Biochemist: The target is the regulatory protein RecX from Gammaproteobacteria: MIWTRTSKTTGGASADRQTVEPAAIRAKALELLARREHARLELRQKLVQRGFPAECIDPVLDQLAKEHLLDESRYAELYACSRAGKGYGPLRIARELRERGVSQELVDQTLSKLEDDWPLNLRELHRKRFKSLIPAHATERMQQIRVFRQHGFTLEQIKHLFDLTT

The starting nanobody, numbered sequentially, is: EVQLQASGGGFVQPGGSLRLSCAASGSTSPRSPIGWFRQAPGKEREFVSAIMTGFGGPSYYADSVKGRFTISRDNSKNTVYLQMNSLRAEDTATYYCAPIEDMFDDDGYDYWGQGTQVTVSS

Modelled complex:
Amino acid sequence: MIWTRTSKTTGGASADRQTVEPAAIRAKALELLARREHARLELRQKLVQRGFPAECIDPVLDQLAKEHLLDESRYAELYACSRAGKGYGPLRIARELRERGVSQELVDQTLSKLEDDWPLNLRELHRKRFKSLIPAHATERMQQIRVFRQHGFTLEQIKHLFDLTT
Amino acid sequence: EVQLQASGGGFVQPGGSLRLSCAASGSTSPRSPIGWFRQAPGKEREFVSAIMTGFGGPSYYADSVKGRFTISRDNSKNTVYLQMNSLRAEDTATYYCAPIEDMFDDDGYDYWGQGTQVTVSS
């Protein structure tokens, strides 16, 4: 649908009020980053919500990344560790990081660093949800597998858990 | 229920040092990722430092404290420490410790325990 601008009687003046200096965008971005780490996409969205034009935001975020003040590697590590502590496995955490705009390459690098922790985290989930009960029948085993898969653990990790407890 | 108790605050002159303690009680795992946060009067809470249990136990610092503050963990005492050196007036705040998972929920600050006051003045 095409719009005309003929509804204004004082045209031109209001366009000047939307000009935004890069320093103002940078100051708000640094305020948000002081609270916690952000993914680039998340920070961009918050700045858009504050009324900054998207085309003015991206160069500021590029410079912050170059200065390592915006650092998605730090963000991904903190995020993955926090979610693993809640009992989530690598498949779910990978999906969540991708939804937050973290590249697949960085997701893979981040989650590989937790390789030794996944078995421990899965064992803790098993204890919490099933009191470490060894499934006696195929139906019970499949019920436990469904829960572990919903939390984002791989079939290989689940098989390893059951092999150690059998 | 996790209970984290921050302590060790006080009054100190600029350039001085303090060590804060974050003790876990109840059923808290000694391997839990812990962060330090601070809030000055009239300002939002901000991140200070975090120590992880995964990834070989790395530590993270806000740029404003990097090189001056050191976070550490003593698993035998189930306690996380924040060593604060070269303190400045800008470090004056109430300091809190909390699980890092709460920082990714923008509303997650509501259930943090009491903090410990650090005041840096001449």

Structural biologist: All structures and binding effects here are predictions from modelled interfaces, not measurements.

Biochemist: What happens when the binder takes arginine 31 to asparagine and isoleucine 100 to asparagine?

Structural biologist: Computed binding goes down. In CDR1, Asn31 cannot replace arginine's salt bridge to the target's Asp117. In CDR3, Asn100 trades contact with target Leu78 for hydrogen bonding to Ser82, apparently too little compensation.

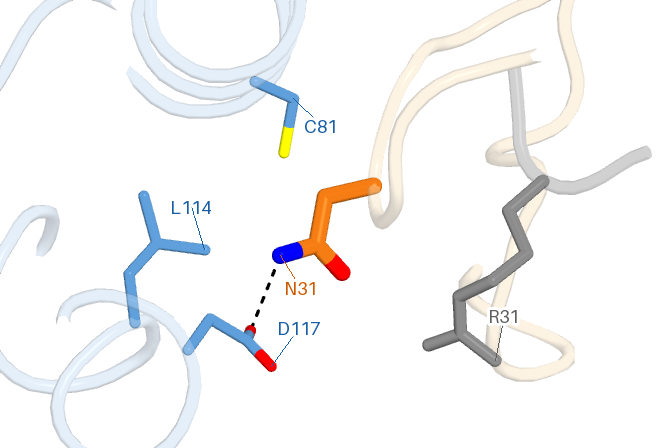
Arginine 31 to asparagine near target Cys81, Leu114 and Asp117, with the old binder overlaid on the new pose (old side chain gray, new orange, target blue). Here and below, any dashes link polar atoms that lie close in one sampled model; only those that persist from model to model count as bonds in the text.

Biochemist: And methionine 52 to tryptophan, in CDR2, with isoleucine 100 to phenylalanine?

Structural biologist: The pair is predicted to be strongly deleterious. Both original residues touch the target's Leu78, where larger rings may not fit, but the variant cannot be placed reliably.

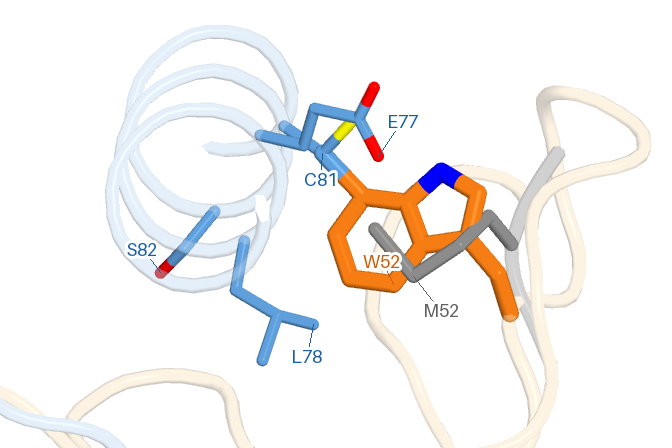
Methionine 52 to tryptophan, with target Glu77, Leu78, Cys81 and Ser82.

Biochemist: What about phenylalanine 55 to serine and methionine 103 to alanine?

Structural biologist: Computed binding drops sharply. Ser55 loses the ring's contacts with target Glu77, Lys113 and Leu114. Ala103 keeps the backbone hydrogen bond to target Arg36 but no longer reaches Leu78. Lost nonpolar packing is the likely cost.

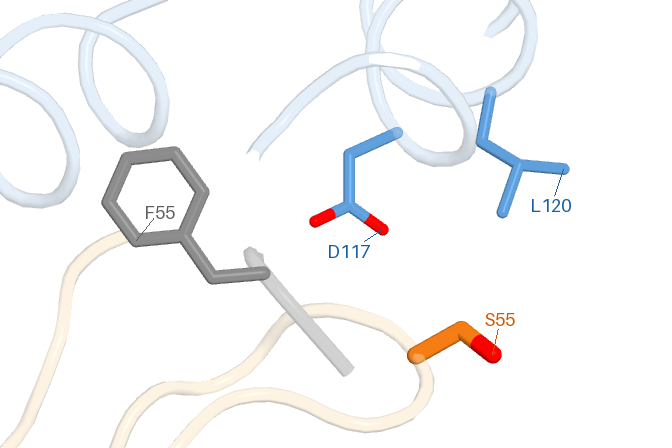
Phenylalanine 55 to serine near target Asp117 and Leu120, old binder overlaid on the new pose.

Biochemist: Phenylalanine 55 to arginine, with tyrosine 109 to lysine?

Structural biologist: That is predicted to be deleterious. Neither new residue holds a lasting contact. Tyr109 only grazes the target's Arg35, so losing the Phe55 ring probably matters more.

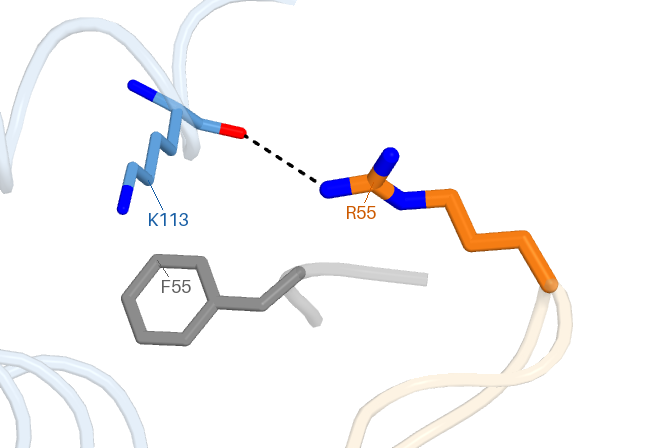
Phenylalanine 55 to arginine near target Lys113, old binder overlaid on the new pose.

Biochemist: How do alanine 50 to serine and phenylalanine 104 to leucine fare?

Structural biologist: Computed binding falls steeply. Phe104 in CDR3 lies against target Tyr75, Leu78, Tyr79 and Ser82, which leucine may cover poorly, while Ala50 just brushes Leu78. The variant's position is too uncertain to confirm this.

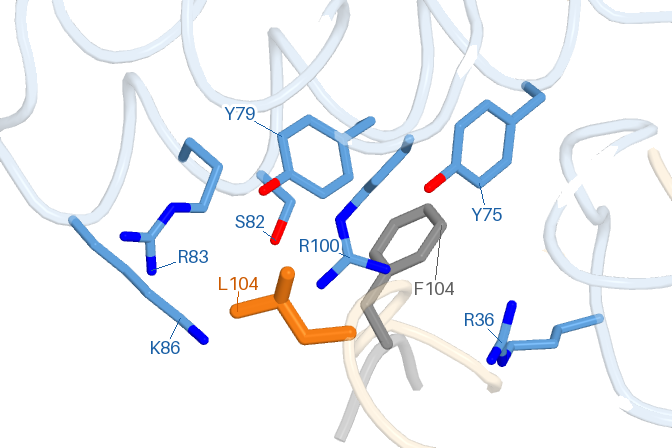
Phenylalanine 104 to leucine, with target Arg36, Tyr75, Tyr79, Ser82, Arg83, Lys86 and Arg100.

Biochemist: And phenylalanine 104 to serine with tyrosine 109 to glycine?

Structural biologist: The prediction is deleterious. Ser104 gives up the aromatic packing for a backbone hydrogen bond to target Arg36, and Gly109 has no stable partner. Why this costs less than the leucine round is unclear.

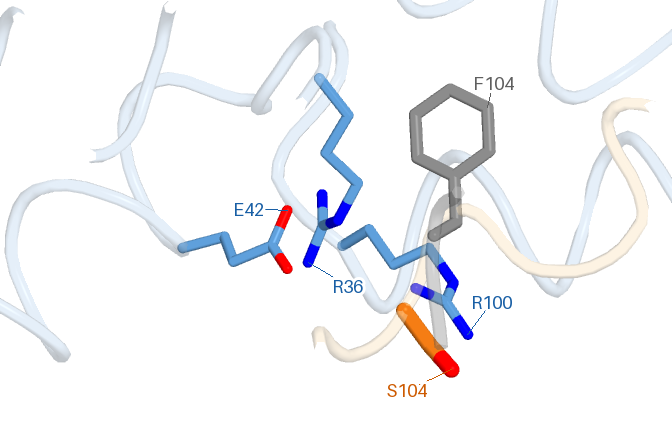
Phenylalanine 104 to serine near target Arg36, Glu42 and Arg100, old binder overlaid on the new pose.

Biochemist: Methionine 52 to valine and phenylalanine 104 to tryptophan?

Structural biologist: Computed binding goes up, making this the working design. Trp104 still meets target Tyr75, Leu78 and Tyr79, reaches Arg36 and hydrogen-bonds to Ser82, so a broad ring with a donor seems to suit the site. Val52 keeps target Cys81 but releases Leu78, and binder Glu101 gains a salt bridge to target Arg83. The substitutions' shares cannot be separated.

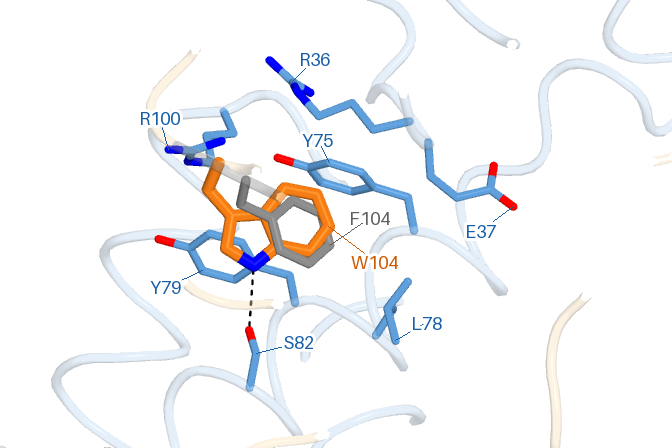
Phenylalanine 104 to tryptophan, with target Arg36, Glu37, Tyr75, Leu78, Tyr79, Ser82 and Arg100.

Biochemist: What do serine 32 to isoleucine and isoleucine 100 to threonine do?

Structural biologist: They are predicted to be beneficial, and both are kept. Ile100 by now rests against the target's Ser82; threonine, similarly branched, hydrogen-bonds to it instead, plausibly a better match for a hydroxyl. Position 32 stays peripheral, skimming target Gly85.

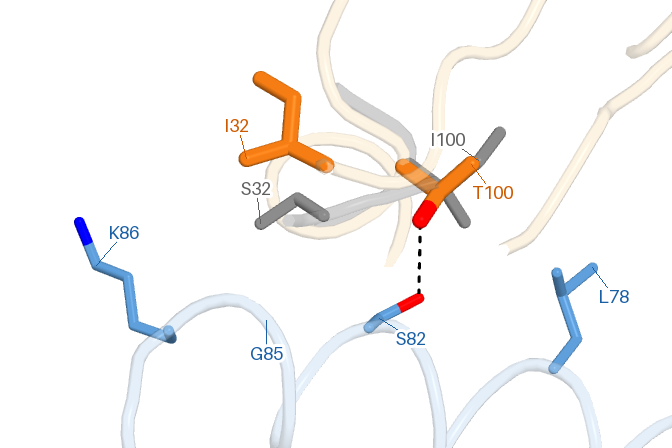
Isoleucine 100 to threonine and serine 32 to isoleucine, with target Leu78, Ser82, Gly85 and Lys86.

Biochemist: Proline 33 to arginine with glutamate 101 to glycine?

Structural biologist: Computed binding goes far down, and no dependable arrangement emerges. The pair removes proline's contact with target Cys81 and glutamate's bridge to Arg83, and adds positive charge near a basic patch, any of which could hurt.

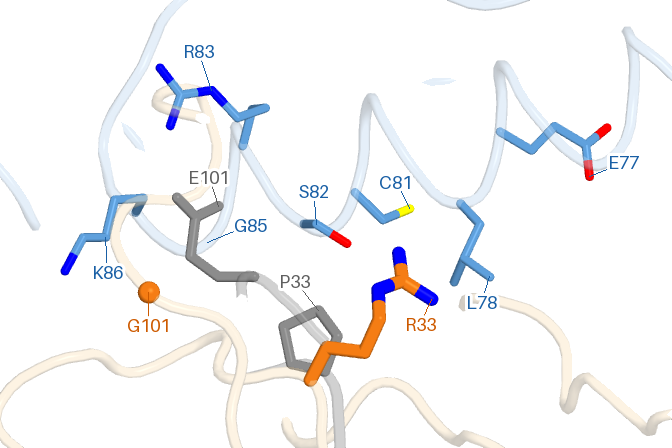
Proline 33 to arginine and glutamate 101 to glycine, overlaid on the earlier pose, with target Glu77, Leu78, Cys81, Ser82, Arg83, Gly85 and Lys86.

Biochemist: And threonine 100 to glutamate with methionine 103 to alanine?

Structural biologist: That round is predicted to be strongly deleterious. Binder positions 100 and 104 both lose their hydrogen bonds to target Ser82, and Ala103 loses its hold on Arg36 and Leu78. Glutamate may be too long and charged here.

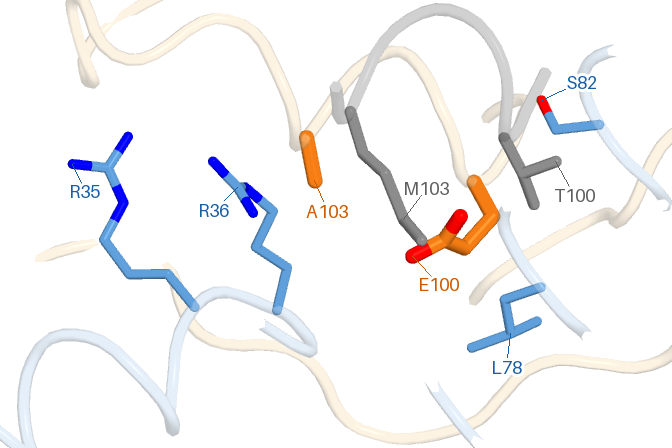
Methionine 103 to alanine and threonine 100 to glutamate, with target Arg35, Arg36, Leu78 and Ser82.

Biochemist: What about proline 58 to arginine and tyrosine 109 to glycine?

Structural biologist: Computed binding rises, and both enter the working design. Pro58 in CDR2 has no regular partner, whereas arginine forms a salt bridge with the target's Glu77. That may outweigh losing the hydrogen bond Tyr109 now makes to the backbone of target Arg35, though neither substitution appears alone.

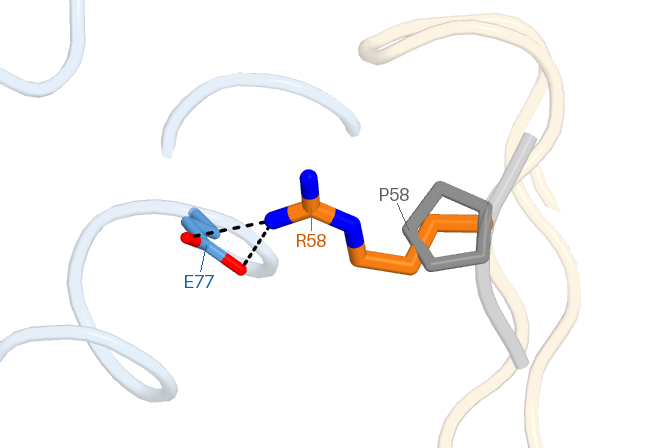
Proline 58 to arginine, with target Glu77.

Biochemist: Alanine 50 to valine and threonine 53 to glutamine?

Structural biologist: These are predicted to be deleterious. Val50 sits more closely against target Leu78, and Gln53, like threonine, only grazes Asp117. The contacts don't explain the decline.

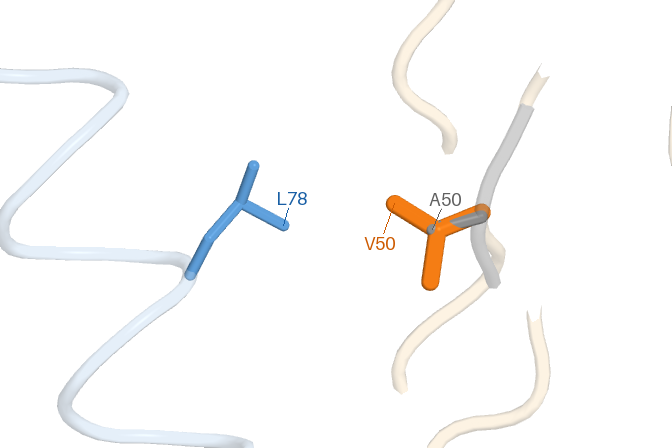
Alanine 50 to valine, with target Leu78.

Biochemist: And arginine 31 to lysine with proline 33 to valine?

Structural biologist: Computed binding goes down. Lysine keeps the charge but loses arginine's links to target Asp117, Leu120 and Asn121, suggesting that guanidinium's reach and shape matter. Position 33 shifts from target Cys81 to Ser82.

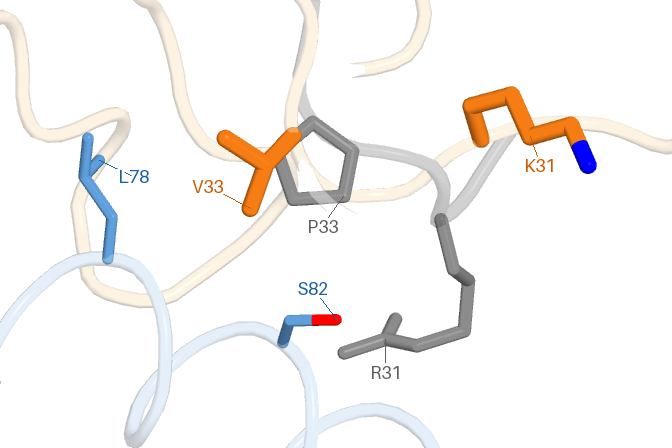
Arginine 31 to lysine and proline 33 to valine near target Leu78 and Ser82, old binder overlaid on the new pose.

Biochemist: How about alanine 50 to tyrosine and glutamate 101 to aspartate?

Structural biologist: The effect is predicted to be deleterious. Asp101 preserves the bridge to target Arg83. Tyr50 leans on target Leu78, but binder Tyr60 loses its packing against Glu77 and Leu78, perhaps through crowding.

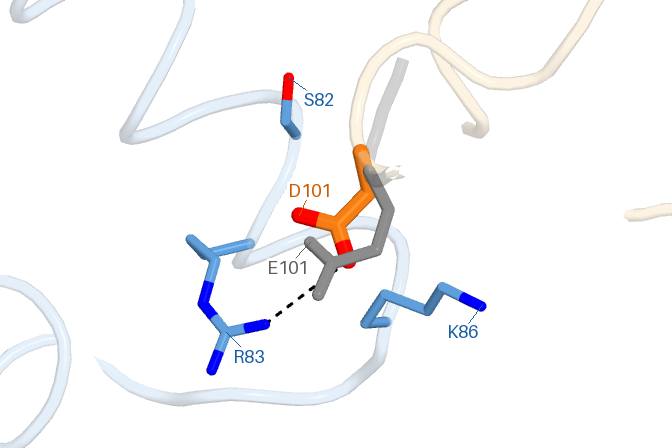
Glutamate 101 to aspartate, with target Ser82, Arg83 and Lys86.

Biochemist: Proline 33 to glutamate and aspartate 106 to serine?

Structural biologist: Computed binding falls heavily. Neutral Ser106 cannot keep aspartate's salt bridges to target Arg36 and Lys46. Glu33 hydrogen-bonds to target Ser82, but the binder shifts and its Arg31 lets go of Asp117.

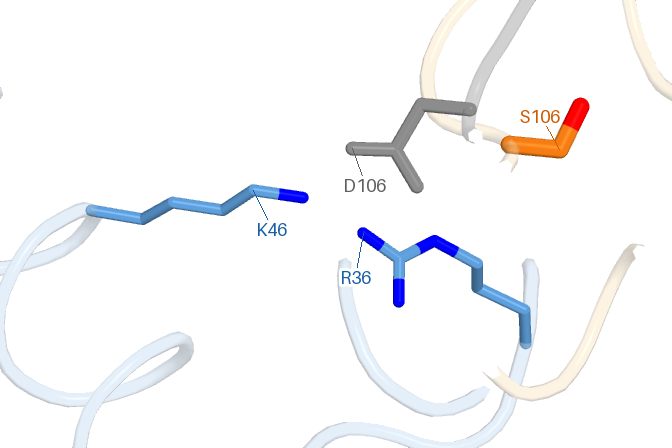
Aspartate 106 to serine, with target Arg36 and Lys46.

Biochemist: What of alanine 50 to tyrosine with glycine 54 to glutamate?

Structural biologist: The prediction is strongly deleterious. Where glycine leaves space, Glu54 presses against target Cys81, Leu114 and Asp117, probably an unfavorable meeting of acids. Tyr50 again contacts target Leu78, and binder Phe47 loses its backbone hydrogen bond to target Arg35.

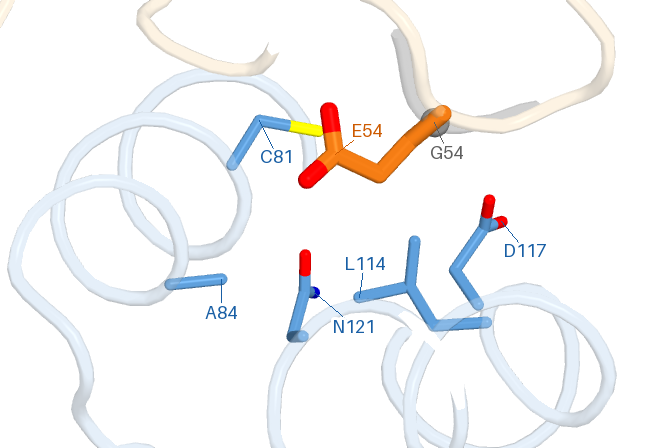
Glycine 54 to glutamate, with target Cys81, Ala84, Leu114, Asp117 and Asn121.

Biochemist: Glycine 54 to arginine and tryptophan 104 to aspartate?

Structural biologist: Computed binding goes down sharply. Arg54 bridges to target Asp117, but binder Arg31 loses that partner. Asp104 pairs with target Arg36, yet abandons the aromatic site and approaches the like-charged Glu42. New salt bridges seem a poor exchange for these losses.

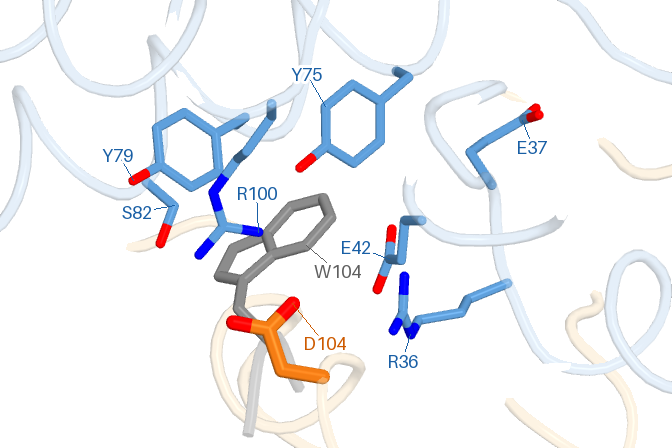
Tryptophan 104 to aspartate, with target Arg36, Glu37, Glu42, Tyr75, Tyr79, Ser82 and Arg100.

Biochemist: And phenylalanine 55 to glycine with tryptophan 104 to phenylalanine?

Structural biologist: They are predicted to be deleterious. Gly55 swaps the ring's packing for a backbone hydrogen bond to target Asp117, which binder Arg31 releases. Phe104 retains target Tyr75, Leu78 and Tyr79 but has no donor for Ser82.

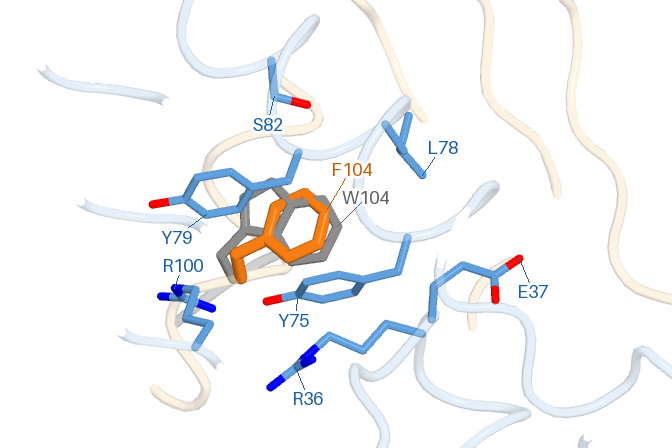
Tryptophan 104 to phenylalanine, with target Arg36, Glu37, Tyr75, Leu78, Tyr79, Ser82 and Arg100.

Biochemist: Which design comes out best?

Structural biologist: The one carrying Ile32, Val52, Arg58, Thr100, Trp104 and Gly109. Its computed binding is far above the start's, and its interface is confidently modelled: EVQLQASGGGFVQPGGSLRLSCAASGSTSPRIPIGWFRQAPGKEREFVSAIVTGFGGRSYYADSVKGRFTISRDNSKNTVYLQMNSLRAEDTATYYCAPTEDMWDDDGGDYWGQGTQVTVSS

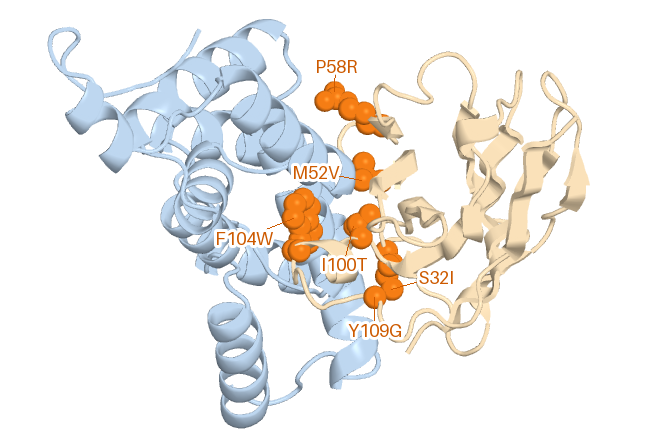
The final complex, target pale blue and binder pale orange, with side chains that differ from the start as orange spheres.

Biochemist: What does this target want from a binder?

Structural biologist: With the caveat that substitutions always come in pairs, the predictions favor nonpolar packing bordered by matched charges. That means tryptophan at binder position 104 against target Tyr75, Leu78 and Tyr79, phenylalanine at 55 against Lys113 and Leu114, and methionine at 103 against Leu78. The target's Ser82 suits hydrogen bonds from Trp104 and a compact Thr100.

Around these, binder Arg31 and Arg58 meet target Asp117 and Glu77, while binder Glu101 meets Arg83 and binder Asp106 meets Arg36 and Lys46. The framework helps too, with Phe47 bonding to the backbone of target Ala34 and Arg35, and Tyr60 to Glu77.

The predictions argue against removing the binder's rings at 55 and 104, enlarging its Ala50 or Gly54, replacing Pro33, or adding contacts at the expense of established ones.